Interviewer: How does a binder grip a surface where an exposed tyrosine sits among charged side chains? That is the problem posed by this site on an HTH TetR-type domain-containing protein from Nocardiaceae.

The target sequence is: MSSPRLDETGRTYRGAGPRQRQEERRARLVDAAVEVFGTSGYRSATVEKICATAGLTKRYFYESFDDSEALLLAAYASVTDRLRDSVLRGAGDGGADLDARVRGALTAFFRSVADDPRIPRIAFQEVLGVGPEVDAAYRRVTRSFVDAVLVVIGPAVDRAAFPEFHLRTLATGLVGAVLMIAQQWVLSENRQPIETVIASAHTILSAVLGELDPT

The starting minibinder is: SKEEAKKELKEAKEKFKKLKEIAESGGLTENLDEMKAENKKLIDAAKKLLTTVDDDDAELFEEAEKLHDELRKLKSIFNTTEEAQEAKSQ

In silico complex, binder last:
């Protein structure tokens, strides 16, 4: 029996209500899903396996999720939010200098992919071909990374010289280029040194960004 | 209660059986909105059972879980049919 929410003296735990406990169980299920989907894959995963990994009974799965697809959506959001946040922090470390911002963003992205194989497996592979709701999530996540690119490059781009739809289309292309490079790198089991992959991606981004500089 | 949950499960199983028979007999394209609404009501009922059935009634829980799985499979069929109908009316 899992311990009730009591402190070490047996007194009733007073800082967590029913909603907070449900949120904590949900988070444990998402963490377990990241482990299971990111190592064994989504299609072989069962509700039982996820619950065992989380240390929860199956009723708590259905408390938060209708099925494994709903949990996949939550795990996908968790992984891609962390990845995007790392990218933005990496860019921010570059300050106002565009080249440093781009290098920081790319370094954070490829380091995240290299350091946790569960990330690319869920973000690039396990969400493909699942269904229309997961496809819609994939498009939303792609848009969020397009937005991140626009944040990274925004200080250096003369918005008056370029229509917003053009910049967004270019940012979409840049996301696609980086994604394709990362997918191929992961499929090769990271054969190339990470520095080489970052340099190649940086060359592509710099070439495109050079076309946006009015000088 | 256990008896109330067993009754609700039995009723949901009977409604599922009827819904599935209609879908398999060719009613799918003509009654899609009504079938989707009924399927959603049954999914909600099965989920309620899964969250309220006592842990020590493993057989009842397993039966509710099987029903829930079958209802979600039928939901997928309805969604695919709706997409096909919308594409044709495009």
């Amino acid at each position: 029996m899992s311990s009730p929410r009591l402190d070490e003296t047996g007194r009733t735990y007073r800082g967590a209500g029913p909603r907070q406990r449900q949120e904590e169980r949900r988070a444990r299920l998402v963490d377990a899903a990241v482990e299971v989907f990111g190592t064994s894959g989504y299609r072989s995963a069962t509700v039982e396996k996820i619950c065992a990994t989380a240390g929860l009974t199956k009723r708590y799965f259905y408390e938060s999720f209708d099925d494994s697809e709903a949990l996949l959506l939550a795990a996908y959001a968790s992984v891609t939010d962390r990845l995007r946040d790392s990218v933005l922090r990496g860019a921010g470390d570059g300050g106002a200098d565009l080249d440093a911002r781009v290098r920081g963003a790319l370094t954070a992205f490829f380091r995240s992919v290299a350091d946790d194989p569960r990330i690319p497996r869920i973000a690039f592979q396990e969400v493909l071909g699942v269904g229309p709701e997961v496809d819609a999530a994939y498009r939303r996540v792609t848009r969020s990374f397009v937005d991140a690119v626009l944040v990274v490059i925004g200080p250096a781009v003369d918005r008056a010289a370029f229509p917003e739809f053009h910049l967004r289309t270019l940012a979409t292309g840049l996301v696609g280029a980086v994604l394709m490079i990362a997918q191929q790198w992961v499929l090769s089991e990271n054969r190339q040194p990470i520095e080489t992959v970052i340099a190649s991606a940086h060359t592509i981004l710099s070439a495109v960004l050079g076309e946006l500089d009015p000088t | 209660s256990k008896e109330e949950a067993k009754k609700e499960l039995k009723e949901a199983k009977e409604k599922f059986k009827k819904l599935k028979e209609i879908a398999e007999s060719g009613g799918l394209t003509e009654n899609l909105d009504e079938m989707k609404a009924e399927n959603k009501k049954l999914i909600d009922a099965a989920k309620k059972l899964l969250t309220t059935v006592d842990d020590d009634d493993a057989e009842l829980f397993e039966e509710a879980e099987k029903l829930h799985d079958e209802l979600r499979k039928l939901k997928s069929i309805f969604n695919t049919t709706e997409e096909a109908q919308e594409a044709k009316s495009q």

Designer: On the target, Y62 has basic K58 and R59 to one side, and acidic E63, D66 and D67 to the other. The binder meets them with its second and third helices and the connecting loop. All structures and outcomes here are model predictions, so experiments might disagree.

Interviewer: The first step makes two binder substitutions, T51D and D55N. T51 rests against the target's Y62 and E63, while D55 forms a salt bridge with its R59. What happens?

Designer: The pair is a large predicted loss, leaving no reliable bound structure. D51 would put negative charge near the target's E63, and N55 lacks the charge to pair with R59. Either could be responsible.

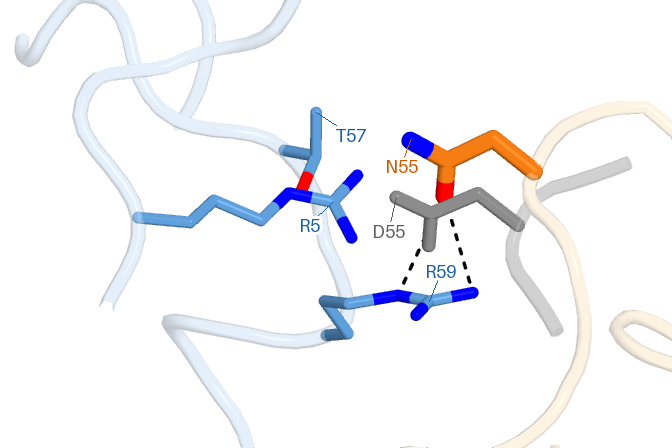
D55N near target R5, T57 and R59, with the old side chain gray, the new one orange and target residues blue. Here and below, any dashes link polar atoms that lie close in one sampled model; the description keeps to bonds found in a majority of the models.

Interviewer: And T52V with E65F? The binder's T52 grazes target R59. Its E65 makes a salt bridge with K58, and both hydrogen-bonds to and lies against Y62.

Designer: This is a far poorer predicted binder, with no settled placement. Phenylalanine can make neither of glutamate's polar bonds, a plausible cause, though T52V may contribute.

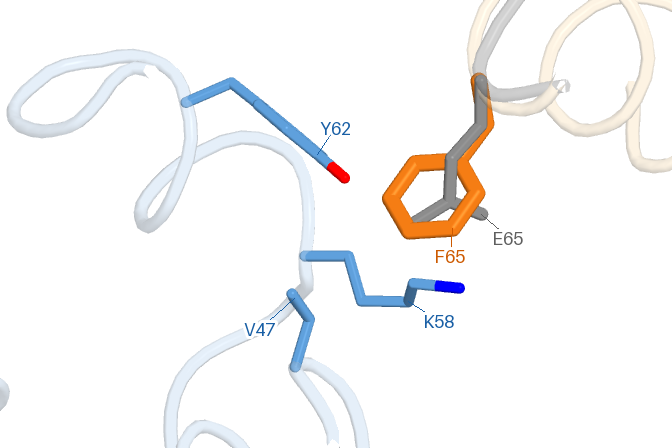
E65F, overlaid on the earlier pose, with target V47, K58 and Y62.

Interviewer: What about E30D and M35K, in the binder's second helix? Neither original residue keeps in contact with the target.

Designer: Predicted binding is essentially unchanged. The replacements also stay clear of the target, which probably explains it. The starting design remains the current lead.

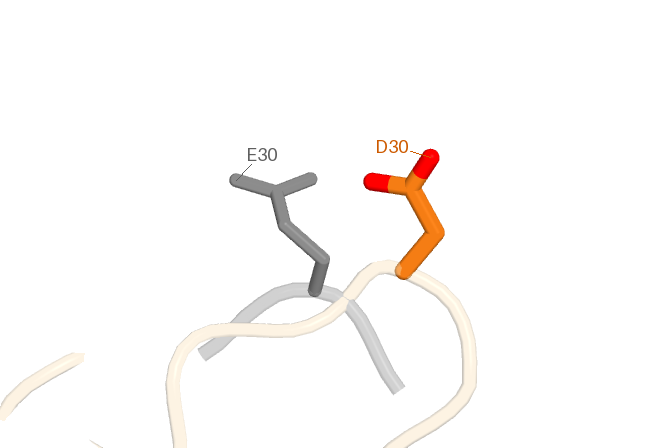
E30D, with the old binder overlaid on the new pose and no target residue close enough to draw.

Interviewer: Next come V53E and R72H. The binder's V53 brushes target R59, and its R72 lies against D66, forming salt bridges with D66 and D67.

Designer: They are predicted to be harmless, but are not kept. E53 makes no lasting contact, while H72 still leans on target D66 and hydrogen-bonds to D67. Elsewhere, the binder's T52 backbone bonds to R59 and its E65 settles against K58. Arginine's salt bridges may be dispensable.

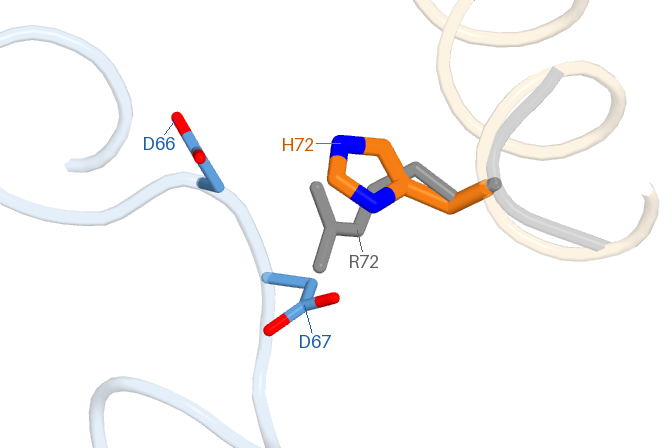
R72H beside target D66 and D67.

Interviewer: How do E65L and E83M fare? Binder E65 engages target K58 and Y62, while E83 has no regular partner.

Designer: They are computed to be strongly unfavorable, and the complex becomes uncertain. Leucine offers a nonpolar surface but no charge or hydrogen bond. I suspect that substitution, since E83 lies outside the contacts.

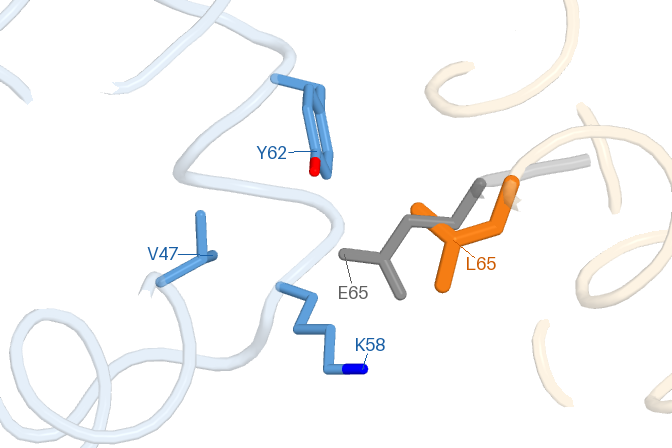
E65L with target V47, K58 and Y62.

Interviewer: Suppose K47I accompanies T51D. The binder's K47 has a salt bridge with target D66, and T51 touches Y62 and E63.

Designer: That design is predicted to bind much more weakly, without a dependable arrangement. It removes a positive charge and adds a negative one beside acidic target residues, and both could hurt.

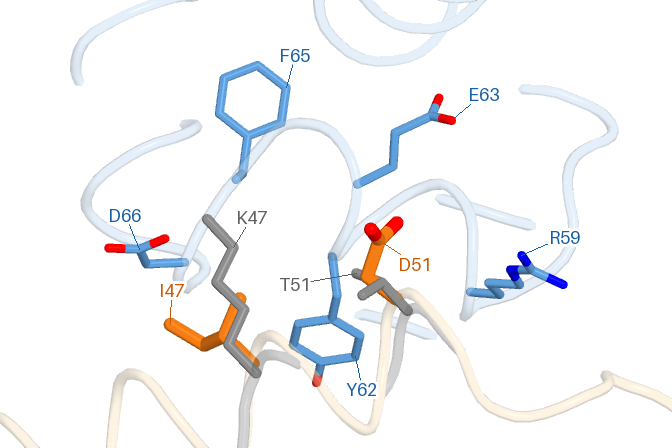
T51D and K47I with target R59, Y62, E63, F65 and D66.

Interviewer: Then T51H and R72Y, replacing the threonine against target Y62 and E63, and the arginine paired with D66 and D67?

Designer: A large predicted loss follows, with no trustworthy complex to inspect. Either ring might fit poorly, and this step cannot separate them.

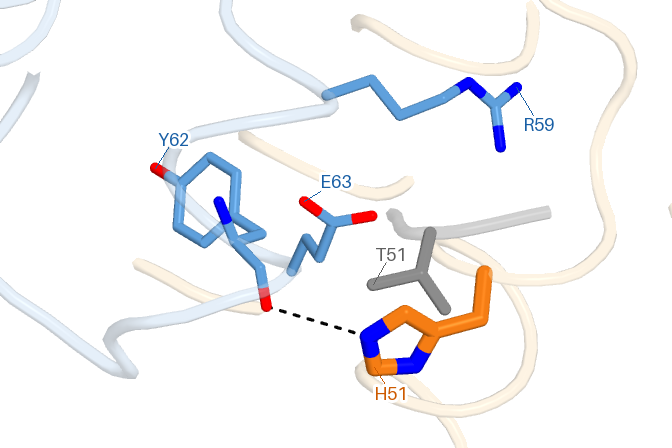
T51H near target R59, Y62 and E63.

Interviewer: What of D55G with F61Y? Binder D55 pairs with target R59, and F61 nestles against K58, R59 and Y62.

Designer: The result is a much poorer predicted binder, with no clear docking position. Glycine gives up the salt bridge and may loosen the loop, while tyrosine's hydroxyl may not suit the space around F61. The starting design is still the current lead.

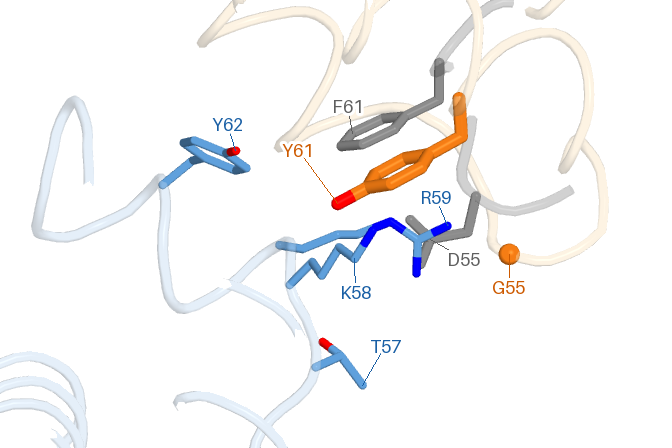
F61Y and D55G with target T57, K58, R59 and Y62.

Interviewer: Now R72M alone, at the arginine that lies on target D66 and bridges to D66 and D67.

Designer: It is predicted to be helpful, and becomes the current lead. M72 keeps the packing against D66 without either salt bridge. Exposed ion pairs often earn little because water competes for them, so a flexible, neutral side chain may cover this spot at less cost.

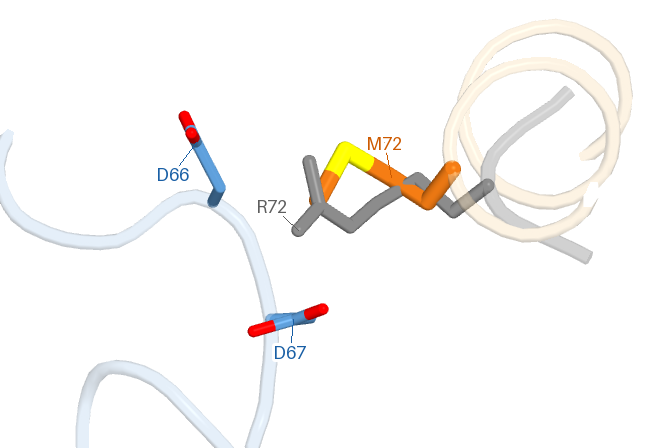
R72M beside target D66 and D67.

Interviewer: And K47N, at the binder's remaining salt bridge to target D66?

Designer: That is computed to be unfavorable, so lysine stays. N47 hydrogen-bonds to D66, and binder T51 picks up contact with Y62, but these apparently do not replace the charge pairing.

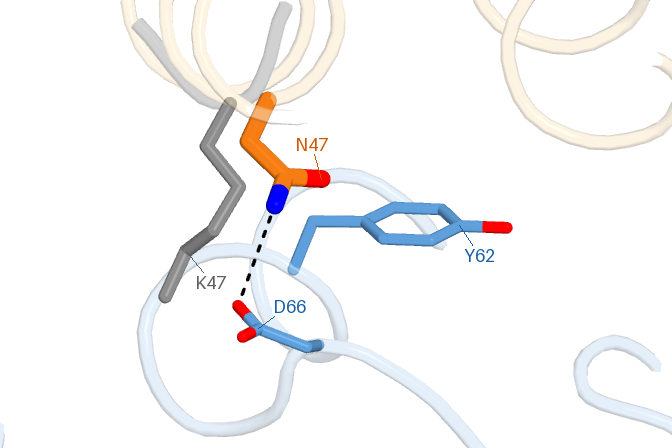
K47N with target Y62 and D66.

Interviewer: Consider L50E with E83M. In the current lead, L50 sits against target Y62 and E83 just reaches P132.

Designer: The variant is predicted to bind far more weakly, and its position is unresolved. Swapping leucine for a charge against an aromatic ring seems the likelier cause, though E83M cannot be excluded.

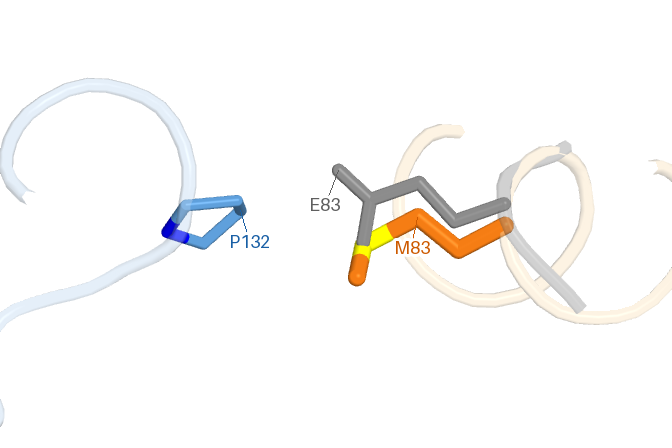
E83M, overlaid on the earlier pose, near target P132.

Interviewer: What do T51I and D54G do? Binder T51 now touches target E63 and hydrogen-bonds to R59 through its backbone. D54, in the loop, has no stable contact.

Designer: Together they give a predicted gain, and both join the current lead. I51 keeps those contacts and adds packing on Y62. G54 skims R59, although binder F61 loses its contact there. Isoleucine is branched like threonine but more hydrophobic, which may suit the ring; glycine may also ease the turn.

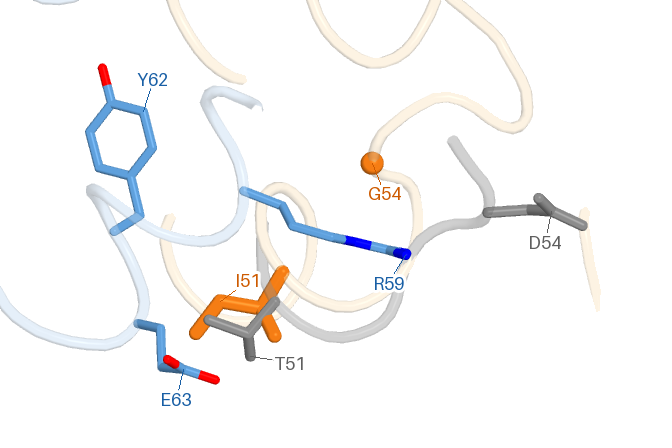
T51I and D54G with target R59, Y62 and E63.

Interviewer: How about D55P and E83T? Binder D55 now rests on target T57, and E83 lightly touches P132.

Designer: The combination is predicted to be harmful and is dropped. P55 only grazes R59, T83 loses contact, and the backbone bond from binder I51 to R59 disappears. Proline may reshape the loop, though its effect is not isolated.

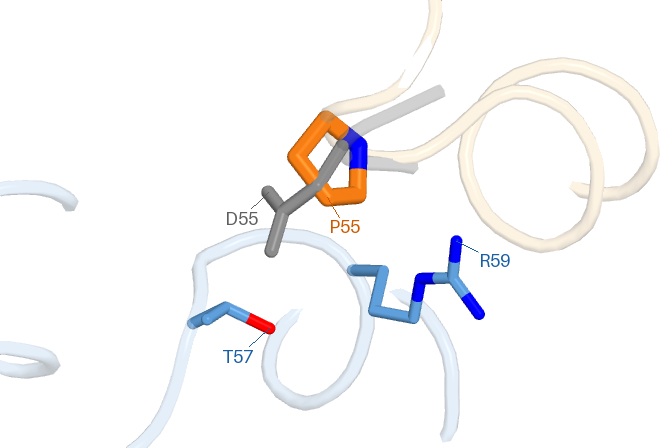
D55P near target T57 and R59.

Interviewer: Take H68L with S76K. Binder H68 lies against target Y62 and hydrogen-bonds to the backbone of D66, while S76 has no consistent partner.

Designer: This is a better predicted binder and becomes the current lead. L68 keeps the Y62 packing without the hydrogen bond, and K76 forms a salt bridge with target E69. The binder's K47 gains packing on D66, F61 regains R59, and N79 hydrogen-bonds to E133. Its D55 leaves T57, and its E65 no longer sits near the like-charged target E48. Nonpolar cover for the ring and the new ion pair could both contribute.

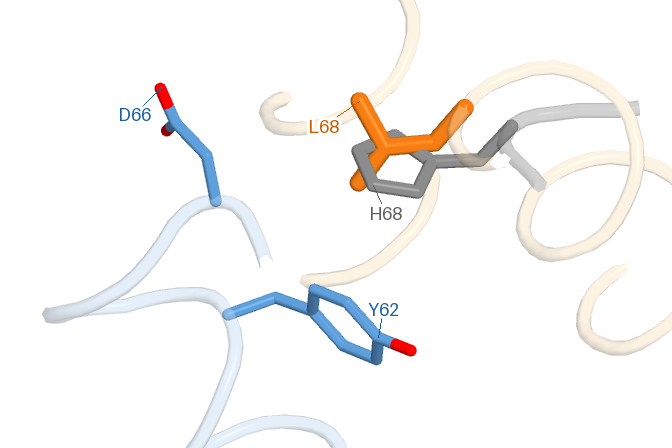
H68L beside target Y62 and D66.

Interviewer: And E65Y with M72D? Binder E65 still holds target K58 and Y62, and M72 rests on D66.

Designer: They are computed to be very unfavorable, yielding no convincing complex. Tyrosine cannot preserve the K58 salt bridge, and D72 would face the target's aspartates with a like charge. Either might suffice.

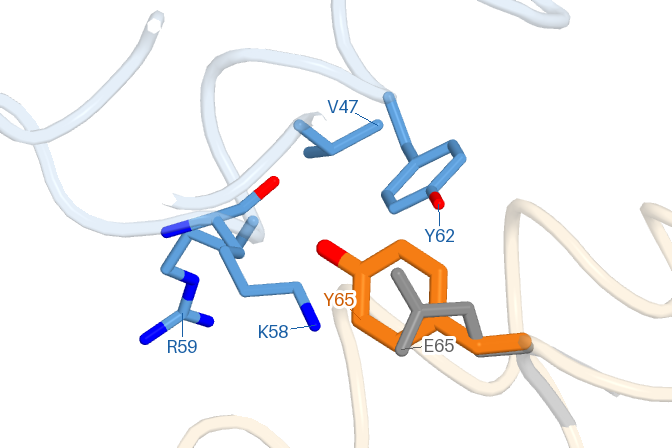
E65Y, overlaid on the earlier pose, with target V47, K58, R59 and Y62.

Interviewer: What about Q85L, at a third-helix position with no sustained target contact?

Designer: It is predicted to be neutral and is not kept. L85 finds no partner either, presumably because it lies outside the interface.

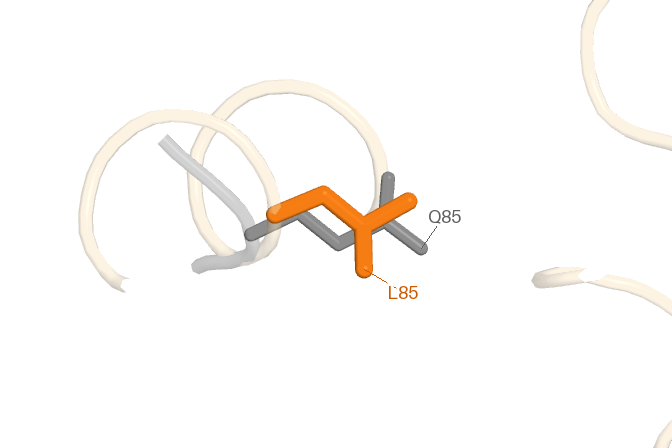
Q85L, with no target residue close enough to draw.

Interviewer: Which design comes out best overall?

Designer: The one carrying T51I, D54G, H68L, R72M and S76K. It is a far better predicted binder than the start, with a confidently modelled interface.

Its sequence is: SKEEAKKELKEAKEKFKKLKEIAESGGLTENLDEMKAENKKLIDAAKKLLITVGDDDAELFEEAEKLLDELMKLKKIFNTTEEAQEAKSQ

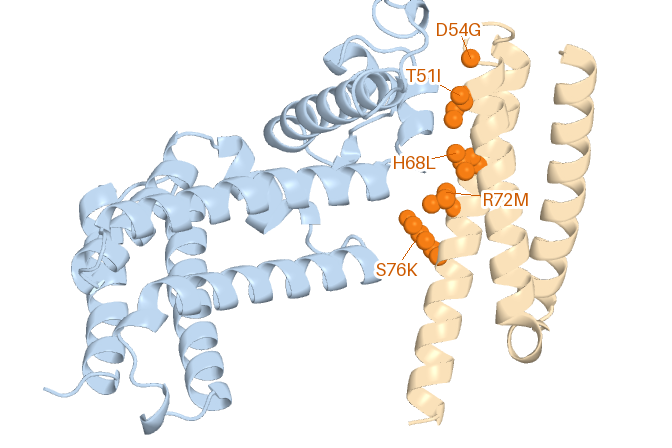
The final complex, with the target pale blue, the binder pale orange and side chains that differ from the start as orange spheres.

Interviewer: So what does this target want from a binder?

Designer: The predictions favor nonpolar side chains around target Y62, supplied by binder L50, I51, F61 and L68, with methionine at 72 against D66. Around these they favor matched charges: binder E65 with target K58, K47 with D66, and K76 with E69. Backbone bonds from binder positions 51 and 52 to R59, and N79's bond to E133, complete the interface.

They disfavor shortening K47 to asparagine. More tentatively, since these substitutions come in pairs, avoid acids at binder positions 50, 51 and 72, histidine at 51, tyrosine at 61, and replacing D55 or E65.